Shaping a nanobody against a bacterial DUF4375 domain

This site asks a binder to deal with several kinds of chemistry at once. Its helices carry acidic side chains and asparagine amides, a glycine-rich loop exposes backbone, and an alanine, a leucine and a tyrosine offer some nonpolar surface. Water competes for every polar group, so covering one has a cost.

The target, a DUF4375 domain-containing protein: MNKLDAQSVIEELEAEINNGGLDQYFTNSAGDRAHQAVRALRAVRAEHTATIIERAIAKFPNALVPGERDLRLDILEDLSPHGDLFAAEDAAFLEYRDDLAGLVAAYLERT

The starting nanobody: QVQLQESGGGLVQAGGSLRLSCAASGNISGILYYGWYRQAPGKEREFVAAILRIGKILYADSVKGRFTISRDNAKNTVYLQMNSLKPEDTAVYYCASNYGEYWGQGTQVTVSS

Modelled complex:
């Protein structure tokens, strides 16, 4: 994963969660890259945040988030009919235990 | 570009109530969420409650059923209604927004037994 892709994936994740939480993230096109987002978070050393997103992903069957949005939406209707499945992960993410902006900036400079 | 100002803190007896306010100014059209956090002496900052842009509301387990977050868009203000207060709620309460970038100065809440 190149540096600009890692930055883009993390920024998209962050914007969706700040706006409407992980349920919105998985509903929208940003959710197509959910597994890439975990890899990007670990690449920038955002380990607390990566663990939070992995917990959310683990709620999908076989811990697999479909890249195809229509399939993902069908799964979400079954798992999260009230949009509250990821409330604990949303709260944990918003703690900002990782300085995401700082970690991304350091990552871009390192290589 | 966003300024946040907390108010409404003070001293209250256990079982009592307080209402905190967070007034936003500056580039308020870009605000994505409002969060309430608190920090007691010698402890790490912890999440309390948030209201997201789309109106989704989140609470920490320790405050569910006692605290209520609400938003008045006409006044660009977010409120934290704190009921059934306990000594363990004693902390400095902070308002924050957008990626944890903007923080208020904090307002002290002290709950005596």

All complexes here are modeled, and the binding outcomes are predictions drawn from them, not measurements. Numbering runs sequentially along each chain, with no antibody scheme. Mutations are always in the binder, and each variant is compared with the parent sequence, meaning the best design so far.

Once Y33M+R53G+Y99P is introduced, the nanobody becomes a much tighter predicted binder. In CDR1, Met33 keeps the tyrosine's contacts with target Asn18 and Leu94. In CDR2, Arg53 bonds backbone to backbone with target Asn19, whereas Gly53 also reaches Asn18, perhaps because glycine lets the loop settle closer. In CDR3, Pro99 trades the tyrosine's hold on target Glu14 and Asn18 for packing on Tyr96. Credit cannot be divided, and all three mutations enter the parent sequence.

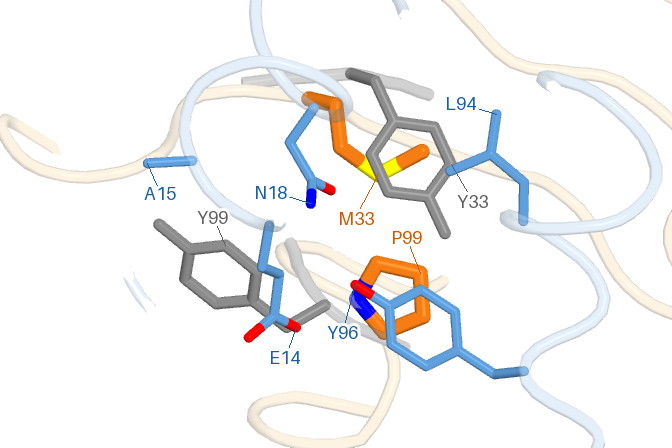
Y99P and Y33M near target Glu14, Asn18, Leu94 and Tyr96, with old side chains gray, new ones orange and target residues blue. Each close-up shows one of several predicted models, with close polar atoms joined by dashes; the discussion ignores those that don't recur across predictions.

With G100L, binding is expected to increase. Binder Gly100 has no lasting contact, while leucine rests against target Tyr96. Covering an aromatic ring with a nonpolar side chain plausibly explains the gain, and the mutation is carried forward.

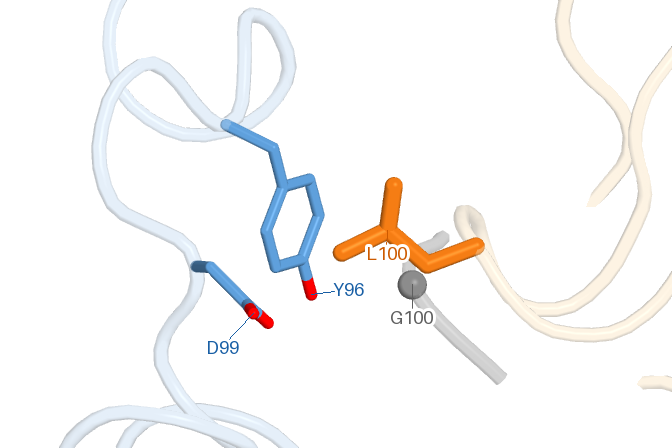
G100L beside target Tyr96 and Asp99.

For L52V+L58D, predicted binding drops sharply. In the parent's CDR2, Leu52 lies against target Asn18 and Gly20, and Leu58 against Ala87 and Asp90. The variant cannot be placed reliably, so its contacts are unknown, though a carboxylate near target Asp90 is a reasonable suspect.

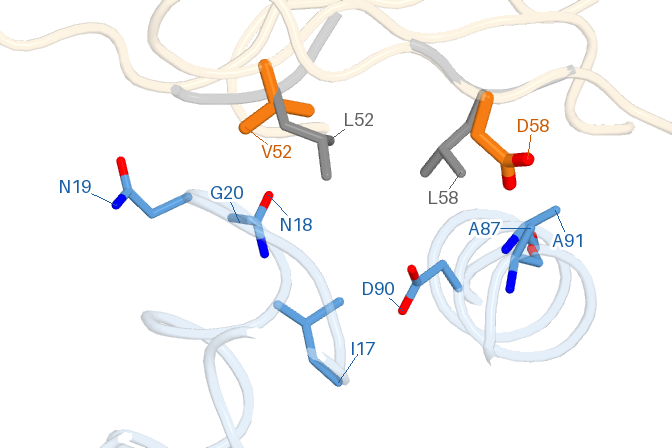
L52V+L58D laid onto the parent's pose, near target Asn18, Gly20, Ala87 and Asp90.

For the A50V variant, modeled binding deteriorates. Both alanine and valine only graze target Leu94, but binder Phe47 loses its contact with that leucine, and binder Leu58 leaves target Ala87. The branched side chain may disturb its neighbors while adding nothing itself.

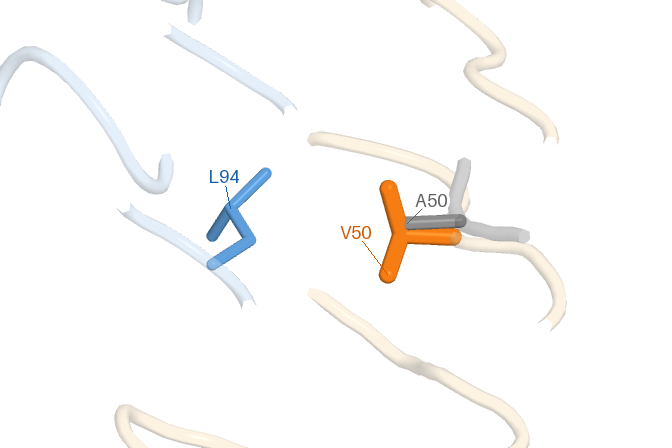
A50V next to target Leu94.

For predicted binding, S29D is neutral. Neither serine nor aspartate at this CDR1 position engages the target consistently, so the new charge is probably too distant to matter. The parent sequence stays.

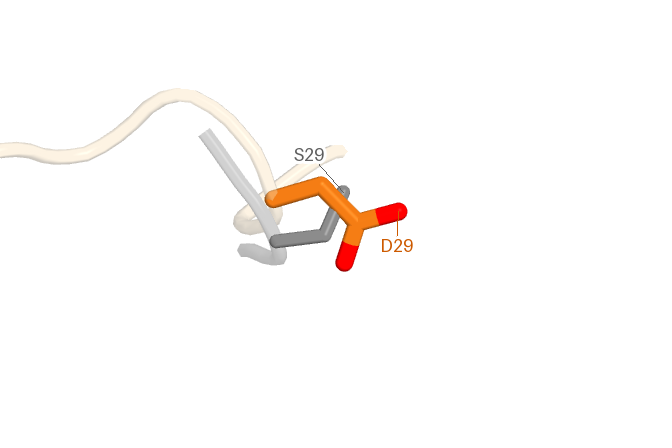
S29D, with no target residue close enough to draw.

L52W greatly weakens computed binding. Where leucine packs on target Asn18 and Gly20, tryptophan touches Asn19, Gly20 and Leu94 and hydrogen bonds to the backbone of Ile17 and Asn18. Binder Glu44 even gains a salt bridge to target Arg97. However, binder Gly53 and Ile54 lose their backbone bonds to target Asn18 and Asn19, suggesting that the large ring pries apart a pairing worth more than the additions.

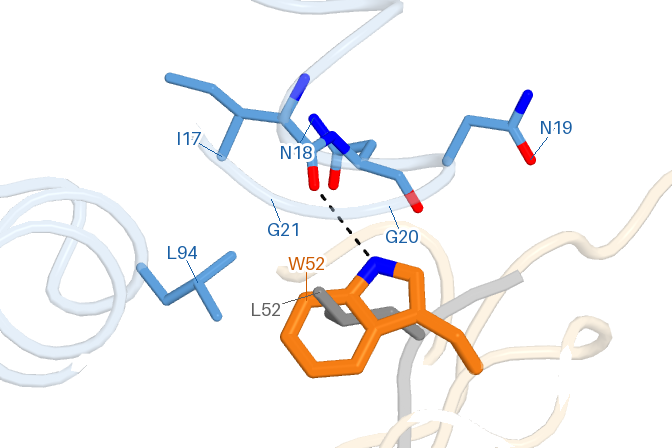
L52W among target Ile17, Asn18, Asn19, Gly20 and Leu94.

Once M33T+P99W is introduced, the nanobody becomes a weaker predicted binder. Thr33 replaces methionine's packing on target Asn18 and Leu94 with a hydrogen bond to the Asn18 backbone. Trp99 keeps the contacts that proline has in this parent, target Asn18 and Tyr96, and adds Glu14 and Ala15. Lost packing or excess bulk could be responsible.

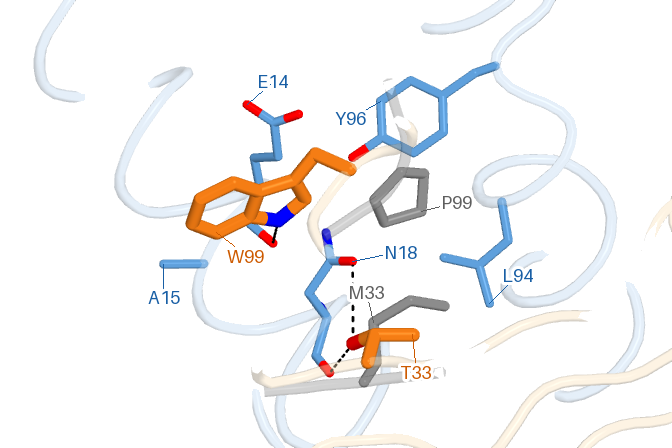
P99W and M33T near target Glu14, Ala15, Asn18, Leu94 and Tyr96.

With Y59I, binding is expected to stay level. Binder Tyr59 merely brushes target Ala91, and isoleucine makes no regular contact, so there appears to be little to lose. The mutation is not kept.

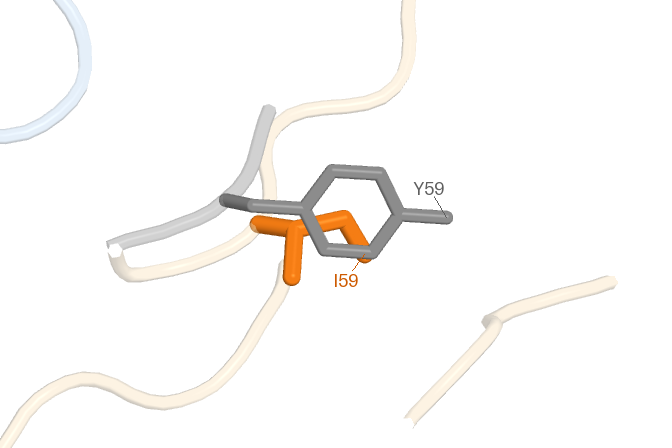
Y59I, with no target residue within drawing range.

For L52I+P99V, predicted binding falls steeply. Ile52 retains target Gly20 but touches Asn19 in place of Asn18, while Val99 retains Tyr96 and exchanges Asn18 for Glu14. Both positions thus let go of target Asn18, which may matter, although such modest shifts hardly explain so large a loss.

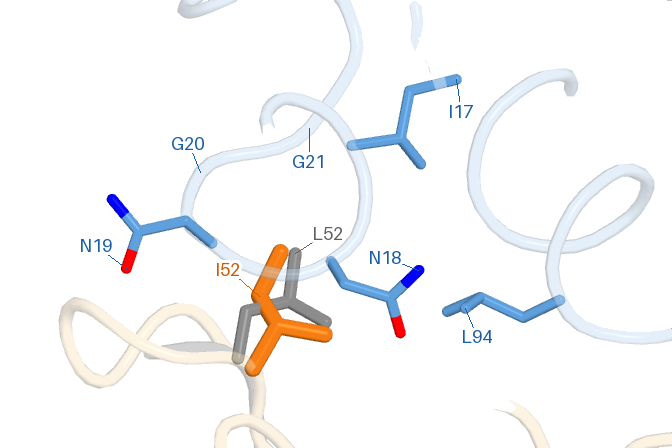
L52I beside target Asn18, Asn19, Gly20 and Leu94.

For the L52V+G53R+K56R variant, modeled binding deteriorates badly. Val52 keeps leucine's partners and adds target Asn19. Arg53 also packs on Asn19 but lacks glycine's backbone bond to Asn18. Arg56 preserves lysine's hydrogen bond to the target Gly83 backbone, yet loses the salt bridge to Asp90 despite its positive charge. Binder Phe47 also loses its backbone bond to target Glu95. Any of these polar losses could contribute.

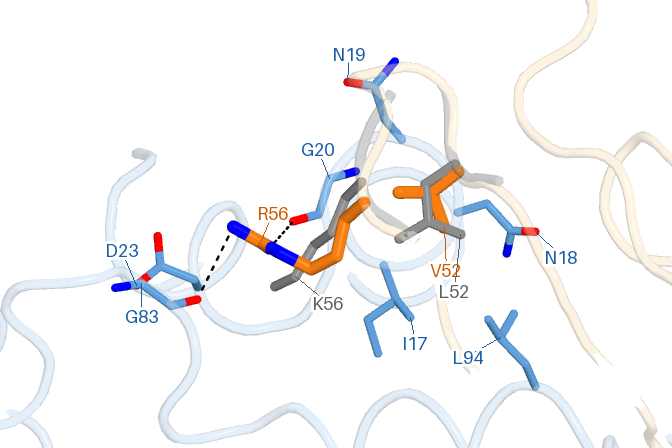
L52V and K56R near target Asn18, Asn19, Gly20, Asp23 and Gly83.

For predicted binding, L32I+P99I is neutral. Binder Leu32 only skims target Asn18 and Asn19, and isoleucine skims Asn18. Ile99 holds proline's contacts with target Asn18 and Tyr96 while adding Glu14. Proline therefore seems replaceable, but the parent sequence stands.

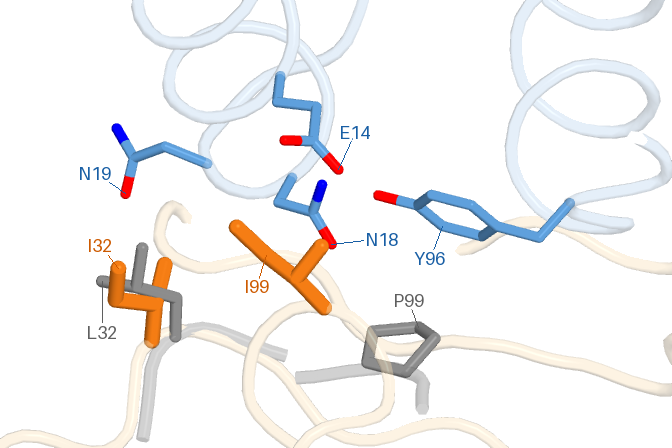
P99I and L32I around target Glu14, Asn18, Asn19 and Tyr96.

L58K greatly weakens computed binding. Leucine packs on target Ala87 and Asp90, and with lysine the model finds no dependable arrangement. A positive charge might look attractive beside Asp90, but binder Lys56 already pairs with it, and position 58 may simply need nonpolar surface.

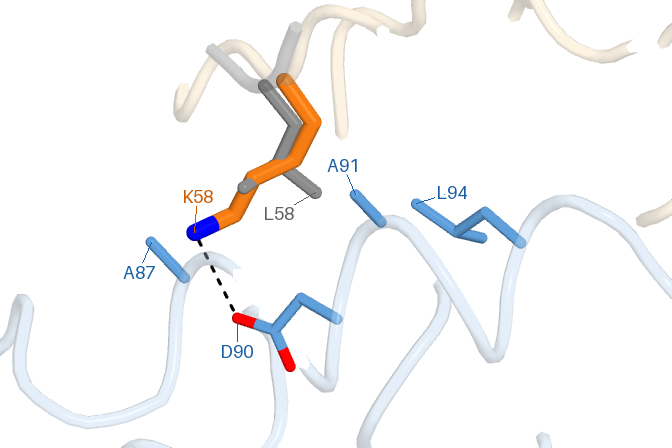
L58K with target Ala87, Asp90, Ala91 and Leu94.

Once A50V+G53F is introduced, the nanobody becomes a much weaker predicted binder. Val50 again grazes target Leu94, and binder Phe47 again loses that contact. Phe53 packs on target Asn19 but, like arginine, lacks glycine's backbone bond to Asn18. The loss exceeds that of A50V alone, suggesting that phenylalanine adds its own penalty.

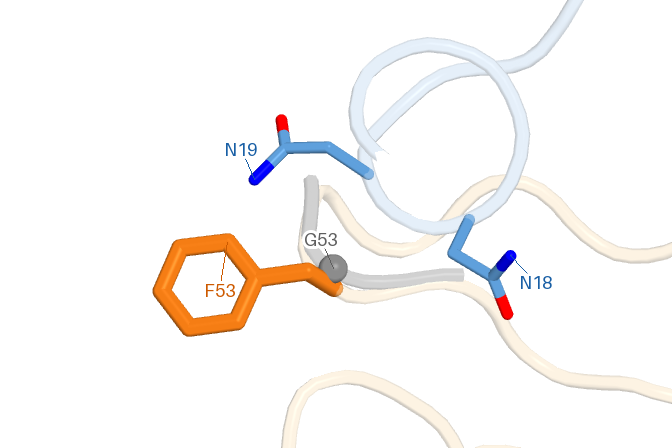
G53F beside target Asn18 and Asn19.

With L100D, binding is expected to stay level. Binder Asp100 keeps leucine's contact with target Tyr96 and adds Ala101, but approaches the like charges of target Glu14 and Asp99. The earlier gain over glycine may therefore reflect having a side chain against Tyr96 more than hydrophobicity as such. Leucine is retained.

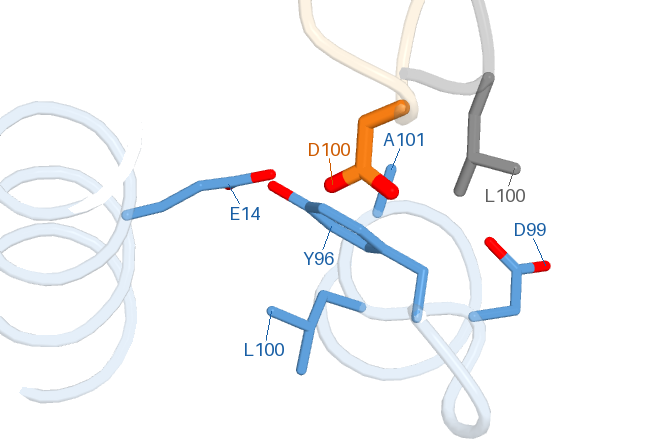
L100D near target Glu14, Tyr96, Asp99 and Ala101.

For L32F+L52I, predicted binding goes down a long way. Phe32, much like leucine, makes only glancing contact with target Asn18. Ile52 again shifts from Asn18 to Asn19 while keeping Gly20, and binder Met33 loses Asn18 too. L52I now appears in two large losses, which casts suspicion on it without isolating it.

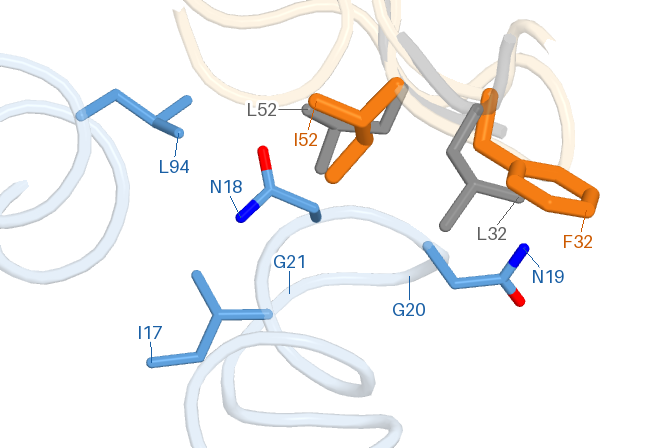
L52I and L32F near target Asn18, Asn19, Gly20 and Leu94.

For the I54Q+L58E variant, modeled binding deteriorates. Gln54 keeps isoleucine's backbone bond and packing with target Asn19 but loses Gly20. Glu58 trades target Ala87 for Leu94 and stays against Asp90, now placing like charges together. Repulsion and poorer coverage of the glycine loop are both plausible causes.

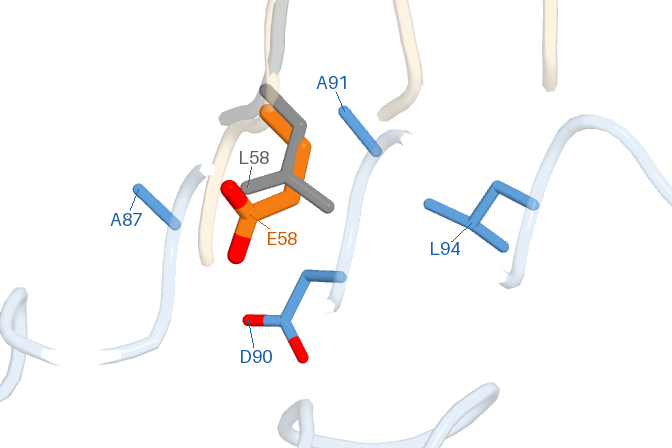
L58E beside target Ala87, Asp90, Ala91 and Leu94.

For predicted binding, A50P is strongly detrimental. Proline presses on target Leu94, which alanine hardly reaches, but binder Phe47 loses Leu94 and binder Leu58 loses target Ala87, as with valine. Proline also removes a backbone NH and may distort the binder's strand.

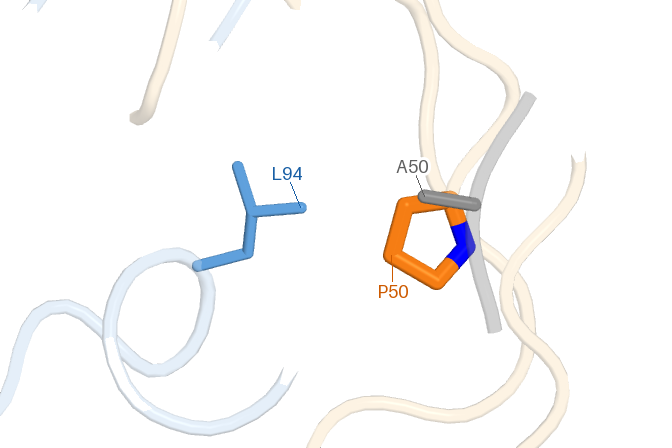
A50P next to target Leu94.

L58V+E101R strengthens computed binding. Val58 gives up leucine's contact with target Ala87, keeps Asp90 and gains Ala91 and Leu94, apparently suiting that helical face. Binder Leu52 also picks up target Asn19, and Leu32 picks up Ala15. Neither glutamate nor arginine at binder position 101 makes a persistent contact, though reversing the charge could help at a distance against an acidic surface. The effects cannot be separated, and both mutations are kept.

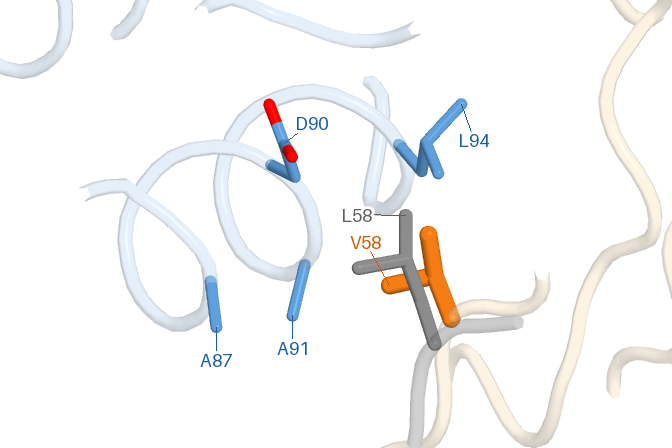
L58V against target Ala87, Asp90, Ala91 and Leu94.

The best design overall is Y33M+R53G+L58V+Y99P+G100L+E101R, with a confidently modeled interface and much stronger predicted binding than the start.

Its sequence: QVQLQESGGGLVQAGGSLRLSCAASGNISGILMYGWYRQAPGKEREFVAAILGIGKIVYADSVKGRFTISRDNAKNTVYLQMNSLKPEDTAVYYCASNPLRYWGQGTQVTVSS

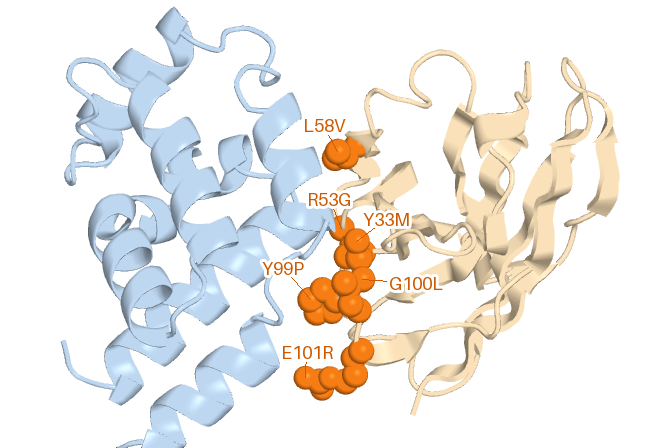
The whole final complex, with the target pale blue, the binder pale orange and side chains that differ from the start as orange spheres.

The predictions favor a close fit of CDR2 against target Asn18, Asn19 and Gly20. That means leucine at binder position 52, glycine at 53 and isoleucine at 54, with the backbone of the last two paired to the target's. Every variant replacing Leu52 or Gly53 fares much worse, although only L52W is tested alone. Binder Leu32 and Met33 add nonpolar cover over target Asn18.

On the helical face of target Asp90 through Glu95, the models prefer valine or leucine at binder position 58, lysine at 56 for the salt bridge, and a small alanine at 50, which seems to let framework Phe47 reach target Leu94. Framework Tyr37 and Arg45 hydrogen bond to the target backbone there. Target Tyr96 is well served by proline or isoleucine at binder position 99 and by leucine or aspartate at 100.

The predictions argue against either charge at binder position 58, valine or proline at 50, and bulk at 52 or 53 that gains side-chain contact at the expense of backbone hydrogen bonds.